# Design review of an antibody Fv against an HTH cro/C1-type protein

The target is an HTH cro/C1-type domain-containing protein, a member of a helix-turn-helix family known for binding DNA. The site covers several helices and their adjoining loops, and mixes charged side chains with exposed backbone and a small hydrophobic patch. All structures and binding outcomes here are computational predictions, and none comes from an experiment.

Target sequence: MEKTEILKKIGKKVKEMRESKGLSQVELVGKMQGEIDPTNISRIESGRTNPTIYTLYRIAEALEIKISDLVDIEN

Starting design: VH: QVQLVQSGAEVKKPGSSVKVSCKASGYTSTNALIHWVRQAPGQGLEWIGVIIIGFGNTAYNQKFKGRATITADKSTSTAYMELSSLRSEDTAVYYCAREVPVGPGGPYFLYVWGQGTLVTVSS VL: QIQLTQSPSSLSASVGDRVTITCSASSSITYVYWYQQKPGKAPKAWIYKTSNLQSGVPSRFSGSGSGTDYTLTISSLQPEDFATYYCQQDYGRPLTFGGGTKVEIK

Predicted complex (target, then binder):
């Protein structure tokens, strides 16, 4: 699986989990207290940036989910 | 330490509007999430909505969308909640509360509460 | 919308009794948060992330649970524990609270 495909699958999981909780991208940024800006959330969700493991962990904590829920992608 | 100080009690007629203020003092943060929660006499807690002071972005409980307007003035670290078309069932104590991370980036928690503002709607 | 159902809605117990309050969610969530409220006062943050006591909360309080079923337990009820207790979730919007459990001392 190519890097771009991996990043798109992870980004899709982030978006799906955020939307399932009824949160806007800006609300998620607020829950992360400025560790990330709205542009970065948008880029992560579209697969246009490679987030650190720590960033994914913090997103998962803000969403009250496990980081495994974000990285469990199919081949 | 952060304190939330709310405006005083109000008596309103049905059909009017009320605007409650919530001033944060002590430590201030431009990314603070300020929630509004109300409690009718003898009743439980009901979430109205939230504002991110630094960004001005809001989210509302669908029940109040169209009647509630939450705003902020970041220069004074003050959030406002305005409720329009008041009815007798809107009689309640209105609280603001600050969401604070429980741990480093952990789930958020309504830790700091204002003292409450009684809004009475009567004819 | 995730509904939280607290049980019982009220109870009377004696000083020294073990008290258990339940909070049931309409769908699976990760954490609940508990608040203590005394008459005429704002709610106080009490337990966070299901089982973690807020600073200053006596060790006779505990919280547990997972999925849809959560509890707050007071191992030995004291006079100052007379209050209403609310559970709350922020797993999904809107934020919702349980209906409250009023603890009265006989």
């Amino acid at each position: 699986m190519e890097k771009t495909e991996i990043l798109k699958k992870i980004g899709k999981k982030v978006k799906e989990m955020r939307e399932s909780k009824g949160l806007s991208q800006v609300e998620l940024v607020g829950k992360m207290q400025g560790e990330i800006d709205p542009t970065n959330i948008s880029r992560i969700e579209s697969g246009r940036t490679n987030p650190t493991i720590y960033t994914l962990y913090r997103i998962a904590e803000a969403l009250e989910i496990k980081i495994s829920d974000l990285v469990d992608i199919e081949n | 330490q952060v304190q939330l100080v709310q405006s005083g009690a109000e008596v309103k007629k049905p059909g009017s509007s009320v605007k409650v203020s919530c001033k944060a003092s002590g430590y201030t943060s431009t990314n603070a999430l300020i929630h509004w929660v109300r409690q009718a006499p003898g009743q439980g807690l009901e979430w109205i909505g939230v504002i991110i002071i630094g960004f001005g972005n809001t989210a509302y409980n669908q029940k109040f969308k169209g009647r509630a307007t939450i705003t902020a003035d970041k220069s004074t670290s003050t959030a406002y909640m305005e409720l329009s078309s008041l009815r007798s069932e809107d009689t309640a104590v209105y609280y603001c509360a600050r969401e604070v991370p429980v741990g480093p980036g952990g789930p958020y928690f309504l830790y700091v509460w204002g003292q409450g503002t009684l809004v009475t709607v009567s004819s | 919308q995730i509904q939280l159902t607290q049980s019982p809605s009220s109870l009377s117990a004696s000083v020294g009794d073990r008290v258990t309050i339940t909070c049931s969610a309409s769908s699976s969530i990760t954490y609940v948060y508990w608040y203590q409220q005394k008459p005429g006062k704002a709610p106080k943050a009490w337990i966070y992330k299901t089982s973690n006591l807020q600073s200053g909360v006596p060790s006779r309080f505990s919280g547990s649970g997972s999925g849809t079923d959560y509890t707050l337990t007071i191992s030995s009820l004291q006079p100052e524990d007379f209050a209403t207790y609310y559970c709350q979730q922020d797993y999904g919007r809107p934020l919702t609270f349980g209906g409250g459990t009023k603890v009265e001392i006989k």

Numbering runs sequentially along each chain, without an antibody scheme. At the start, target Lys31 forms salt bridges with heavy-chain Glu99 and light-chain Asp90. CDR-H2 covers target Val26, CDR-L1 meets target Glu64, and CDR-L3 lies along target Lys21. Each step modifies the best design so far, called the parent, and is judged against it.

## The contacts around target Gln33 and Lys21

The first step is heavy-chain Pro101→Phe + light-chain Gly92→Glu. The proline rests against target Gln33, while the glycine grazes target Lys21. The pair is predicted to be severely damaging, and the parent stays. No reliable binding arrangement emerges, so neither the added bulk nor the new charge can be singled out.

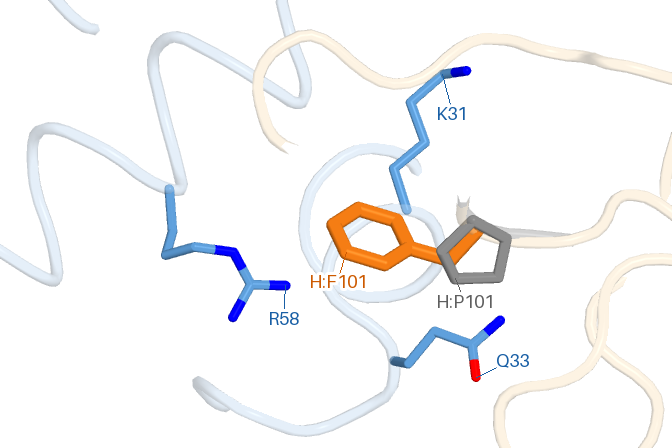
Heavy-chain Pro101→Phe is overlaid on the parent's pose, with the old side chain gray, the new one orange, and target Lys31, Gln33 and Arg58 blue. These views use one predicted model apiece and draw its polar contacts as dashes; the text counts only contacts that most of the models share.

Heavy-chain Asn31→Thr + light-chain Gly92→Glu changes the same glycine along with an asparagine that lies against target Gln33 and Gly34. Computed binding drops sharply, and the Fv cannot be placed with confidence. The shared glutamate is a suspect, perhaps because CDR-L3 needs glycine's flexibility, but it is not tested alone.

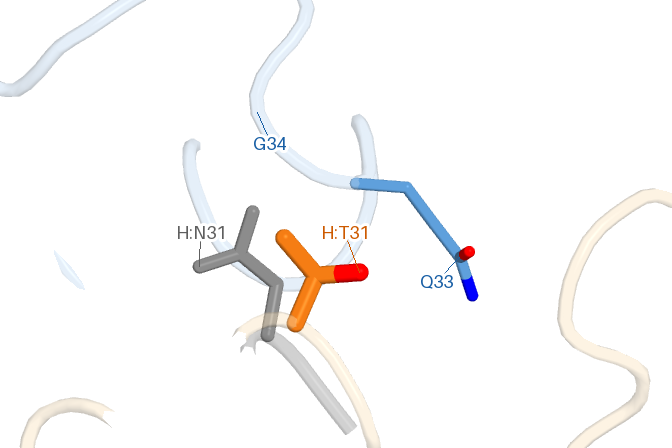
Heavy-chain Asn31→Thr is shown in the parent's pose beside target Gln33 and Gly34.

Next comes heavy-chain Gly105→Asn + light-chain Tyr91→Arg. The glycine skims target Arg58 and Glu61, and the tyrosine leans on target Lys21, hydrogen-bonding to it through its own backbone. This variant comes out behind in the prediction. The asparagine finds no steady partner, the arginine bonds to target Glu64 instead, and light-chain Arg93 loses its hold on target Lys21, Gly22 and Leu23. A displaced CDR-L3 could explain the cost, though either replacement may contribute.

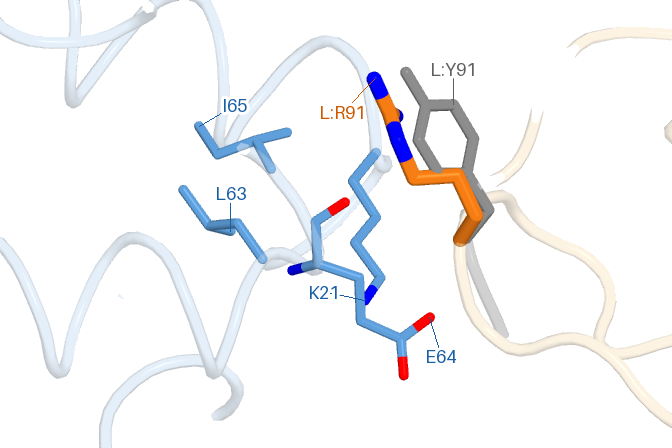
Light-chain Tyr91→Arg appears with target Lys21, Leu63, Glu64 and Ile65.

## The light-chain loops and CDR-H2

Light-chain Tyr31→Ser + light-chain Arg93→Tyr alters two contact residues. The original tyrosine sits against target Glu64. The arginine pairs backbone to backbone with target Lys21, covers target Gly22 and Leu23, and forms a salt bridge with target Glu27. The step is predicted to destabilize the complex greatly and leaves its geometry uncertain. Loss of the salt bridge is a plausible cause, as is loss of the CDR-L1 ring.

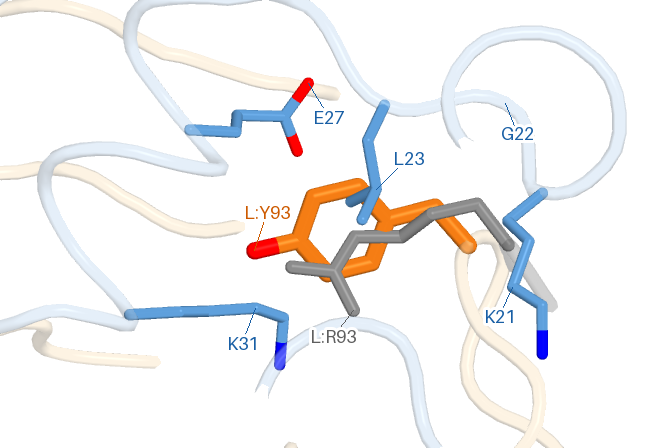
Light-chain Arg93→Tyr is overlaid on the parent's pose near target Lys21, Gly22, Leu23, Glu27 and Lys31.

In heavy-chain Asn57→Leu + light-chain Lys49→Leu, the asparagine touches target Val26 and the lysine just reaches target Glu61. The prediction puts this pair far behind the parent, with no dependable structure to inspect. Removing a positive charge near a glutamate may hurt, but the two effects cannot be separated.

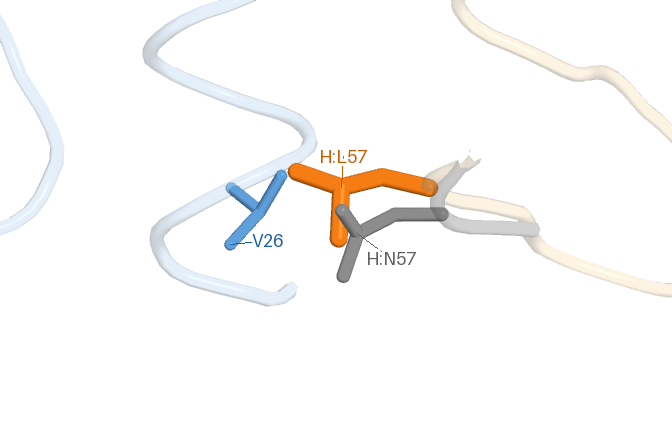
Heavy-chain Asn57→Leu is drawn in the parent's pose next to target Val26.

## The CDR-H3 and CDR-L3 loops

Heavy-chain Tyr108→Thr replaces a residue that lies across target Lys31 and Gln33 and hydrogen-bonds to that lysine's backbone. Computed binding goes down steeply, and no clear pose remains. The lost contacts need not be the cause, since threonine branches close to the backbone and may itself suit this loop poorly.

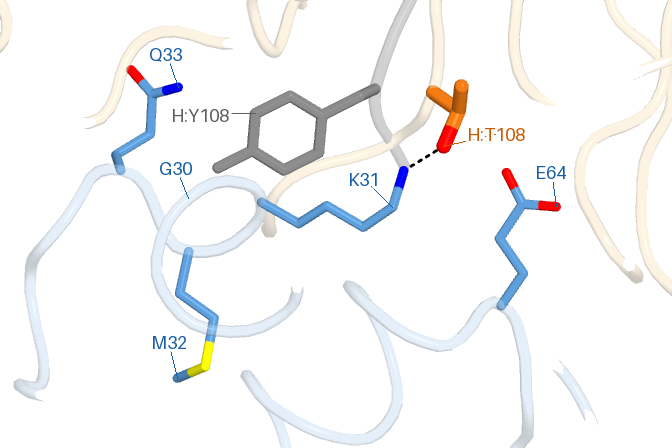
Heavy-chain Tyr108→Thr is shown with target Gly30, Lys31, Met32, Gln33 and Glu64.

Light-chain Arg93→Ser changes only the arginine that runs along target Lys21 to Leu23 and pairs with target Glu27. It is predicted to be highly damaging, leaving the Fv without a settled position. The arginine's reach and charge probably outweigh any repulsion from nearby target Lys31, and neither serine nor tyrosine can supply its salt bridge.

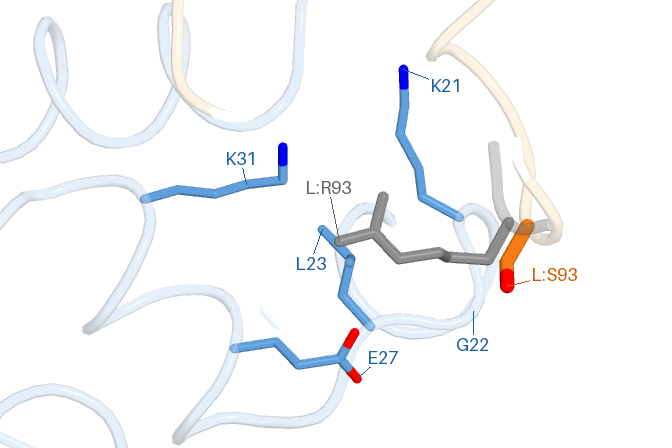
Light-chain Arg93→Ser is set in the parent's pose among target Lys21, Gly22, Leu23, Glu27 and Lys31.

Heavy-chain Gly105→Tyr puts a ring where the parent only brushes target Arg58 and Glu61. Computed binding goes down, although the tyrosine gains a contact with target Tyr54. Together with the earlier asparagine variant, this suggests that the loop prefers a small, flexible residue here.

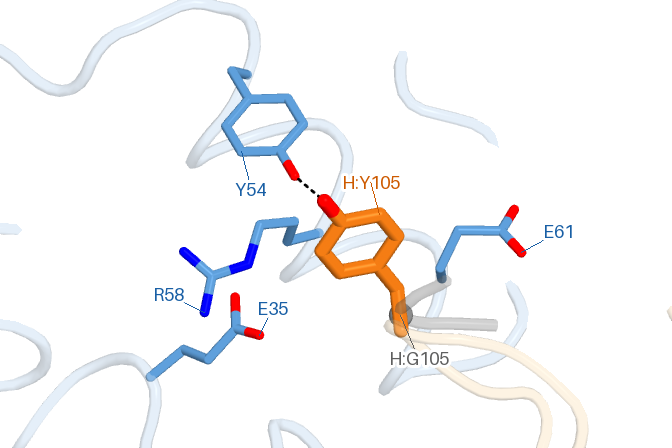
Heavy-chain Gly105→Tyr appears with target Glu35, Tyr54, Arg58 and Glu61.

Heavy-chain Pro104→Ser + heavy-chain Tyr108→Gly exchanges a proline with no lasting target contact and the tyrosine over target Lys31 and Gln33. The pair is predicted to be advantageous and becomes the parent. The serine has no steady partner and the glycine scarcely meets target Lys31, but heavy-chain Val102 and Pro107 now settle against target Ala62. A more flexible CDR-H3 may fit the surface better, with glycine allowing a shape that threonine cannot. Neither replacement can be credited alone.

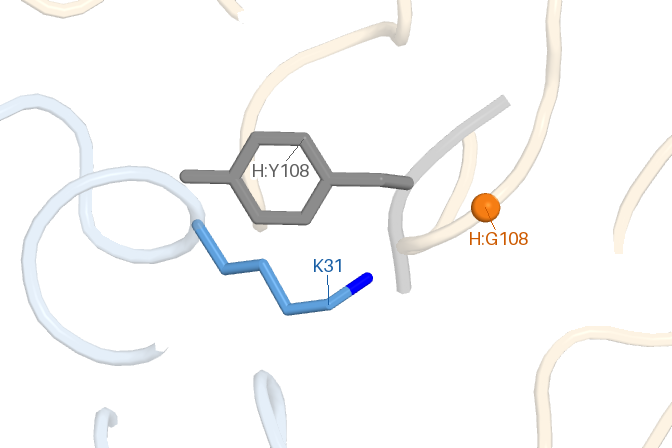
Heavy-chain Tyr108→Gly is shown near target Lys31, with the earlier binder overlaid on the new pose.

Light-chain Tyr31→Ser + light-chain Arg93→Ser then shortens the side chains facing target Glu64 and Glu27, respectively. In the prediction it falls far behind the new parent and yields no trustworthy pose. The altered CDR-H3 apparently cannot make up for these light-chain losses.

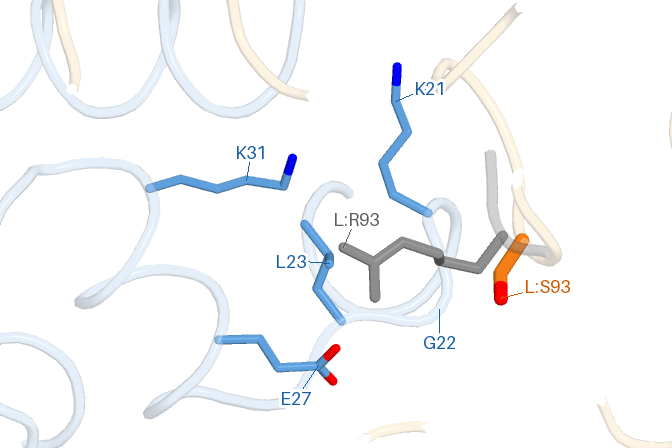
Light-chain Arg93→Ser is overlaid on the parent's pose beside target Lys21, Gly22, Leu23, Glu27 and Lys31.

## The surface around target Lys31 and Glu27

Heavy-chain Pro101→Asn puts an amide in place of the proline resting on target Gln33. It is predicted to stabilize the complex greatly and is carried forward. The asparagine keeps that contact and hydrogen-bonds to target Gln33, Glu61 and the backbone of Lys31. Heavy-chain Pro107 also gains contact with target Glu61, and light-chain Tyr91 with target Glu64, while some heavy-chain packing on target Val29, Gly30 and Gly34 is lost. The likely benefit is that asparagine satisfies polar groups to which proline cannot donate a hydrogen bond.

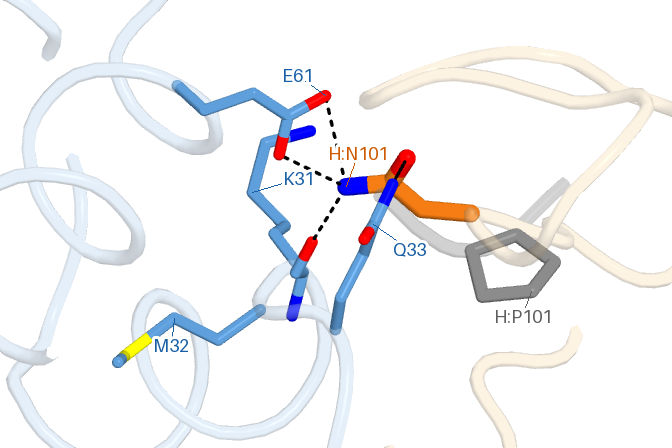
Heavy-chain Pro101→Asn is drawn with target Lys31, Met32, Gln33 and Glu61.

Heavy-chain Leu33→Trp + light-chain Tyr31→Trp enlarges a leucine lying on target Gly30 and Lys31 and the tyrosine beside target Glu64. Computed binding falls markedly. The heavy-chain tryptophan reaches target Glu27 and bonds to the backbone of target Gly30, and the light-chain one bonds to target Glu64. However, heavy-chain Asn101 loses its bond to target Lys31, heavy-chain Ile52 leaves target Val26, and light-chain Asp90 ends up near the like-charged target Glu64. The larger rings may push the interface out of register.

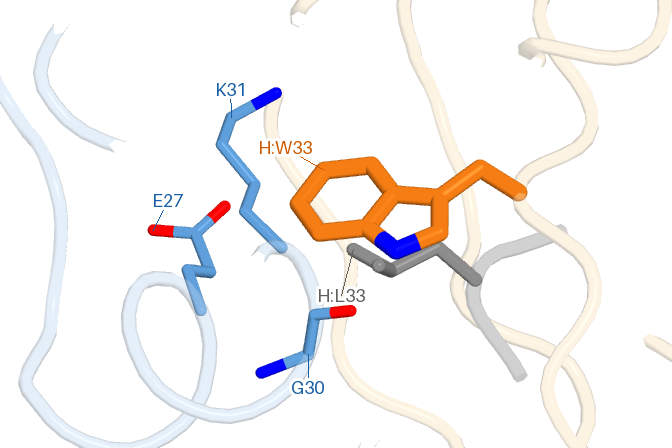
Heavy-chain Leu33→Trp appears beside target Glu27, Gly30 and Lys31.

Heavy-chain Asn101→Leu + heavy-chain Tyr111→Phe replaces the amide linking target Lys31, Gln33 and Glu61, plus a tyrosine with no regular target contact. The step is predicted to be very damaging. The leucine only grazes target Gln33, the phenylalanine stays unengaged, and gains elsewhere, such as a bond from light-chain Tyr33 to target Glu64, do not compensate. The missing amide is the likelier cause, though it is not isolated.

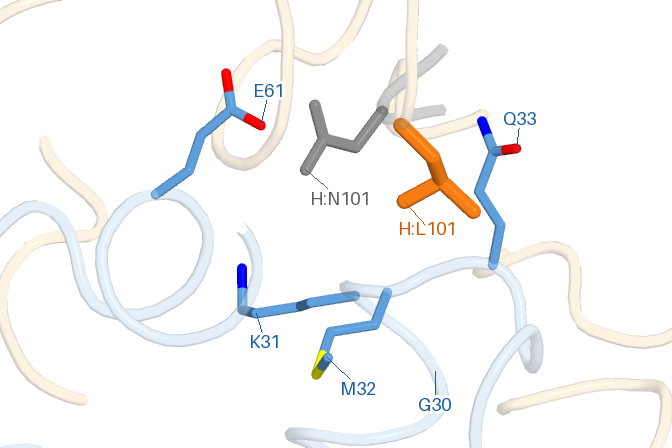
Heavy-chain Asn101→Leu is shown with target Gly30, Lys31, Met32, Gln33 and Glu61.

Heavy-chain Asn57→Glu adds a charge at a position touching target Val26. The variant comes out behind the parent in the prediction. The glutamate keeps that contact and bonds to target Ser24, but sits close to target Glu27. Repulsion there may shift the Fv, since heavy-chain Ile52 slips off target Val26 and heavy-chain Asn101 loses its bonds to target Lys31 and Glu61.

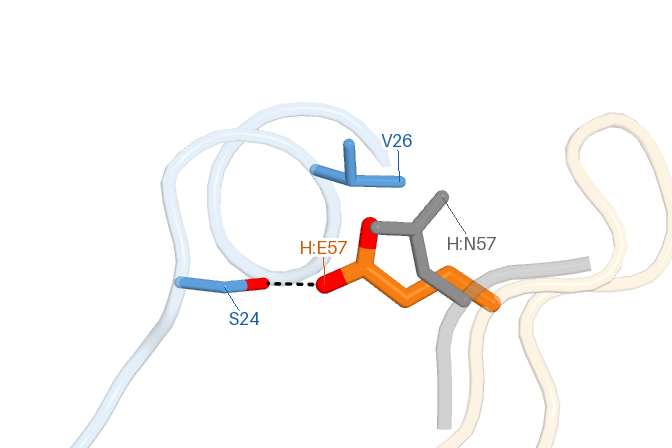
Heavy-chain Asn57→Glu is drawn next to target Ser24 and Val26.

Heavy-chain Asn101→Pro + light-chain Arg93→Ser restores proline in place of the amide bonded around target Gln33 and shortens the arginine paired with target Glu27. The complex is predicted to be strongly destabilized, and no convincing arrangement is found. This agrees with the earlier single replacements, which favor asparagine and arginine at these positions.

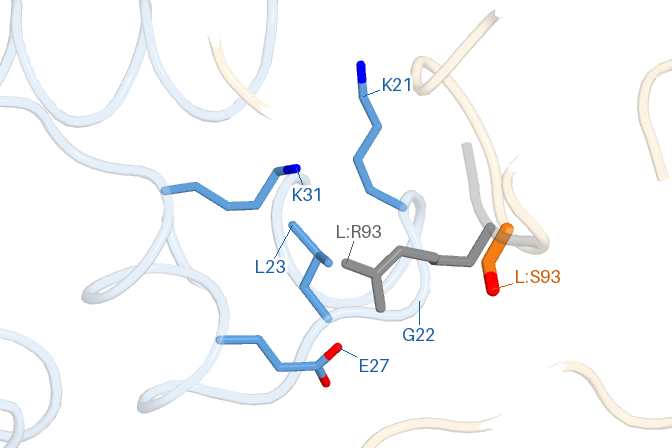
Light-chain Arg93→Ser is placed in the parent's pose with target Lys21, Gly22, Leu23, Glu27 and Lys31.

Heavy-chain Ala59→Leu extends a side chain that only just meets target Glu27. Computed binding goes down by a large margin. The leucine now presses on that glutamate, and light-chain Tyr33 and Tyr91 gain bonds to target Glu64. Meanwhile, heavy-chain Asn101 loses its bonds to target Lys31 and Glu61, and heavy-chain Pro107 leaves the latter. Extra bulk here may tilt CDR-H3 away from its partners.

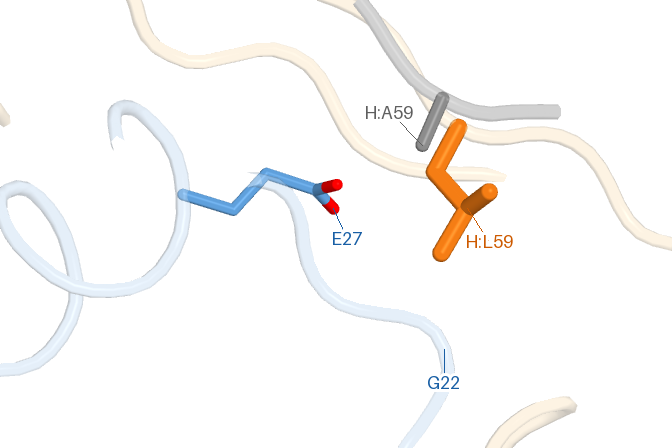
Heavy-chain Ala59→Leu appears with target Gly22 and Glu27.

## The interface as a whole

The best design carries heavy-chain Pro101→Asn + heavy-chain Pro104→Ser + heavy-chain Tyr108→Gly, with the light chain unchanged. It comes out far ahead of the start in the prediction, and its interface is modelled with confidence.

Final design: VH: QVQLVQSGAEVKKPGSSVKVSCKASGYTSTNALIHWVRQAPGQGLEWIGVIIIGFGNTAYNQKFKGRATITADKSTSTAYMELSSLRSEDTAVYYCAREVNVGSGGPGFLYVWGQGTLVTVSS VL: QIQLTQSPSSLSASVGDRVTITCSASSSITYVYWYQQKPGKAPKAWIYKTSNLQSGVPSRFSGSGSGTDYTLTISSLQPEDFATYYCQQDYGRPLTFGGGTKVEIK

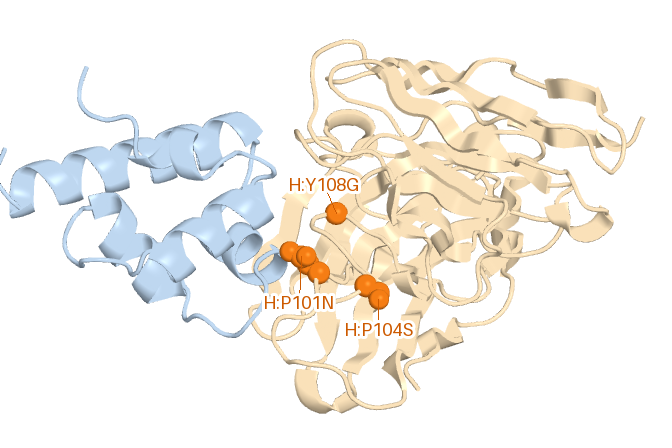
The final complex is shown with the target pale blue, the binder pale orange, and the side chains that differ from the start as orange spheres.

The predictions favor a binder that matches this site's charges and polar backbone. The clearest evidence supports a small amide at heavy-chain 101, bonding to target Lys31, Gln33 and Glu61, and arginine at light-chain 93, opposite target Glu27. The final model also pairs heavy-chain Glu99 and light-chain Asp90 with target Lys31, and light-chain Lys49 with target Glu61, although no step isolates these salt bridges.

Around them, heavy-chain Leu33 covers target Gly30 and Lys31, heavy-chain Ile52 and Phe55 give hydrophobic cover to target Val26, and light-chain Thr30, Tyr31 and Tyr91 surround target Glu64. In the heavy chain, the predictions favor keeping Gly105 and combining Ser104 with Gly108, which may help Pro107 lie against the target.

They disfavor extra bulk at heavy-chain 59, a negative charge at heavy-chain 57 and, less certainly, glutamate at light-chain 92 or tryptophans at heavy-chain 33 and light-chain 31. New contacts are not enough in themselves: every variant that gains some while giving up hydrogen bonds from heavy-chain Asn101 is predicted to bind less well.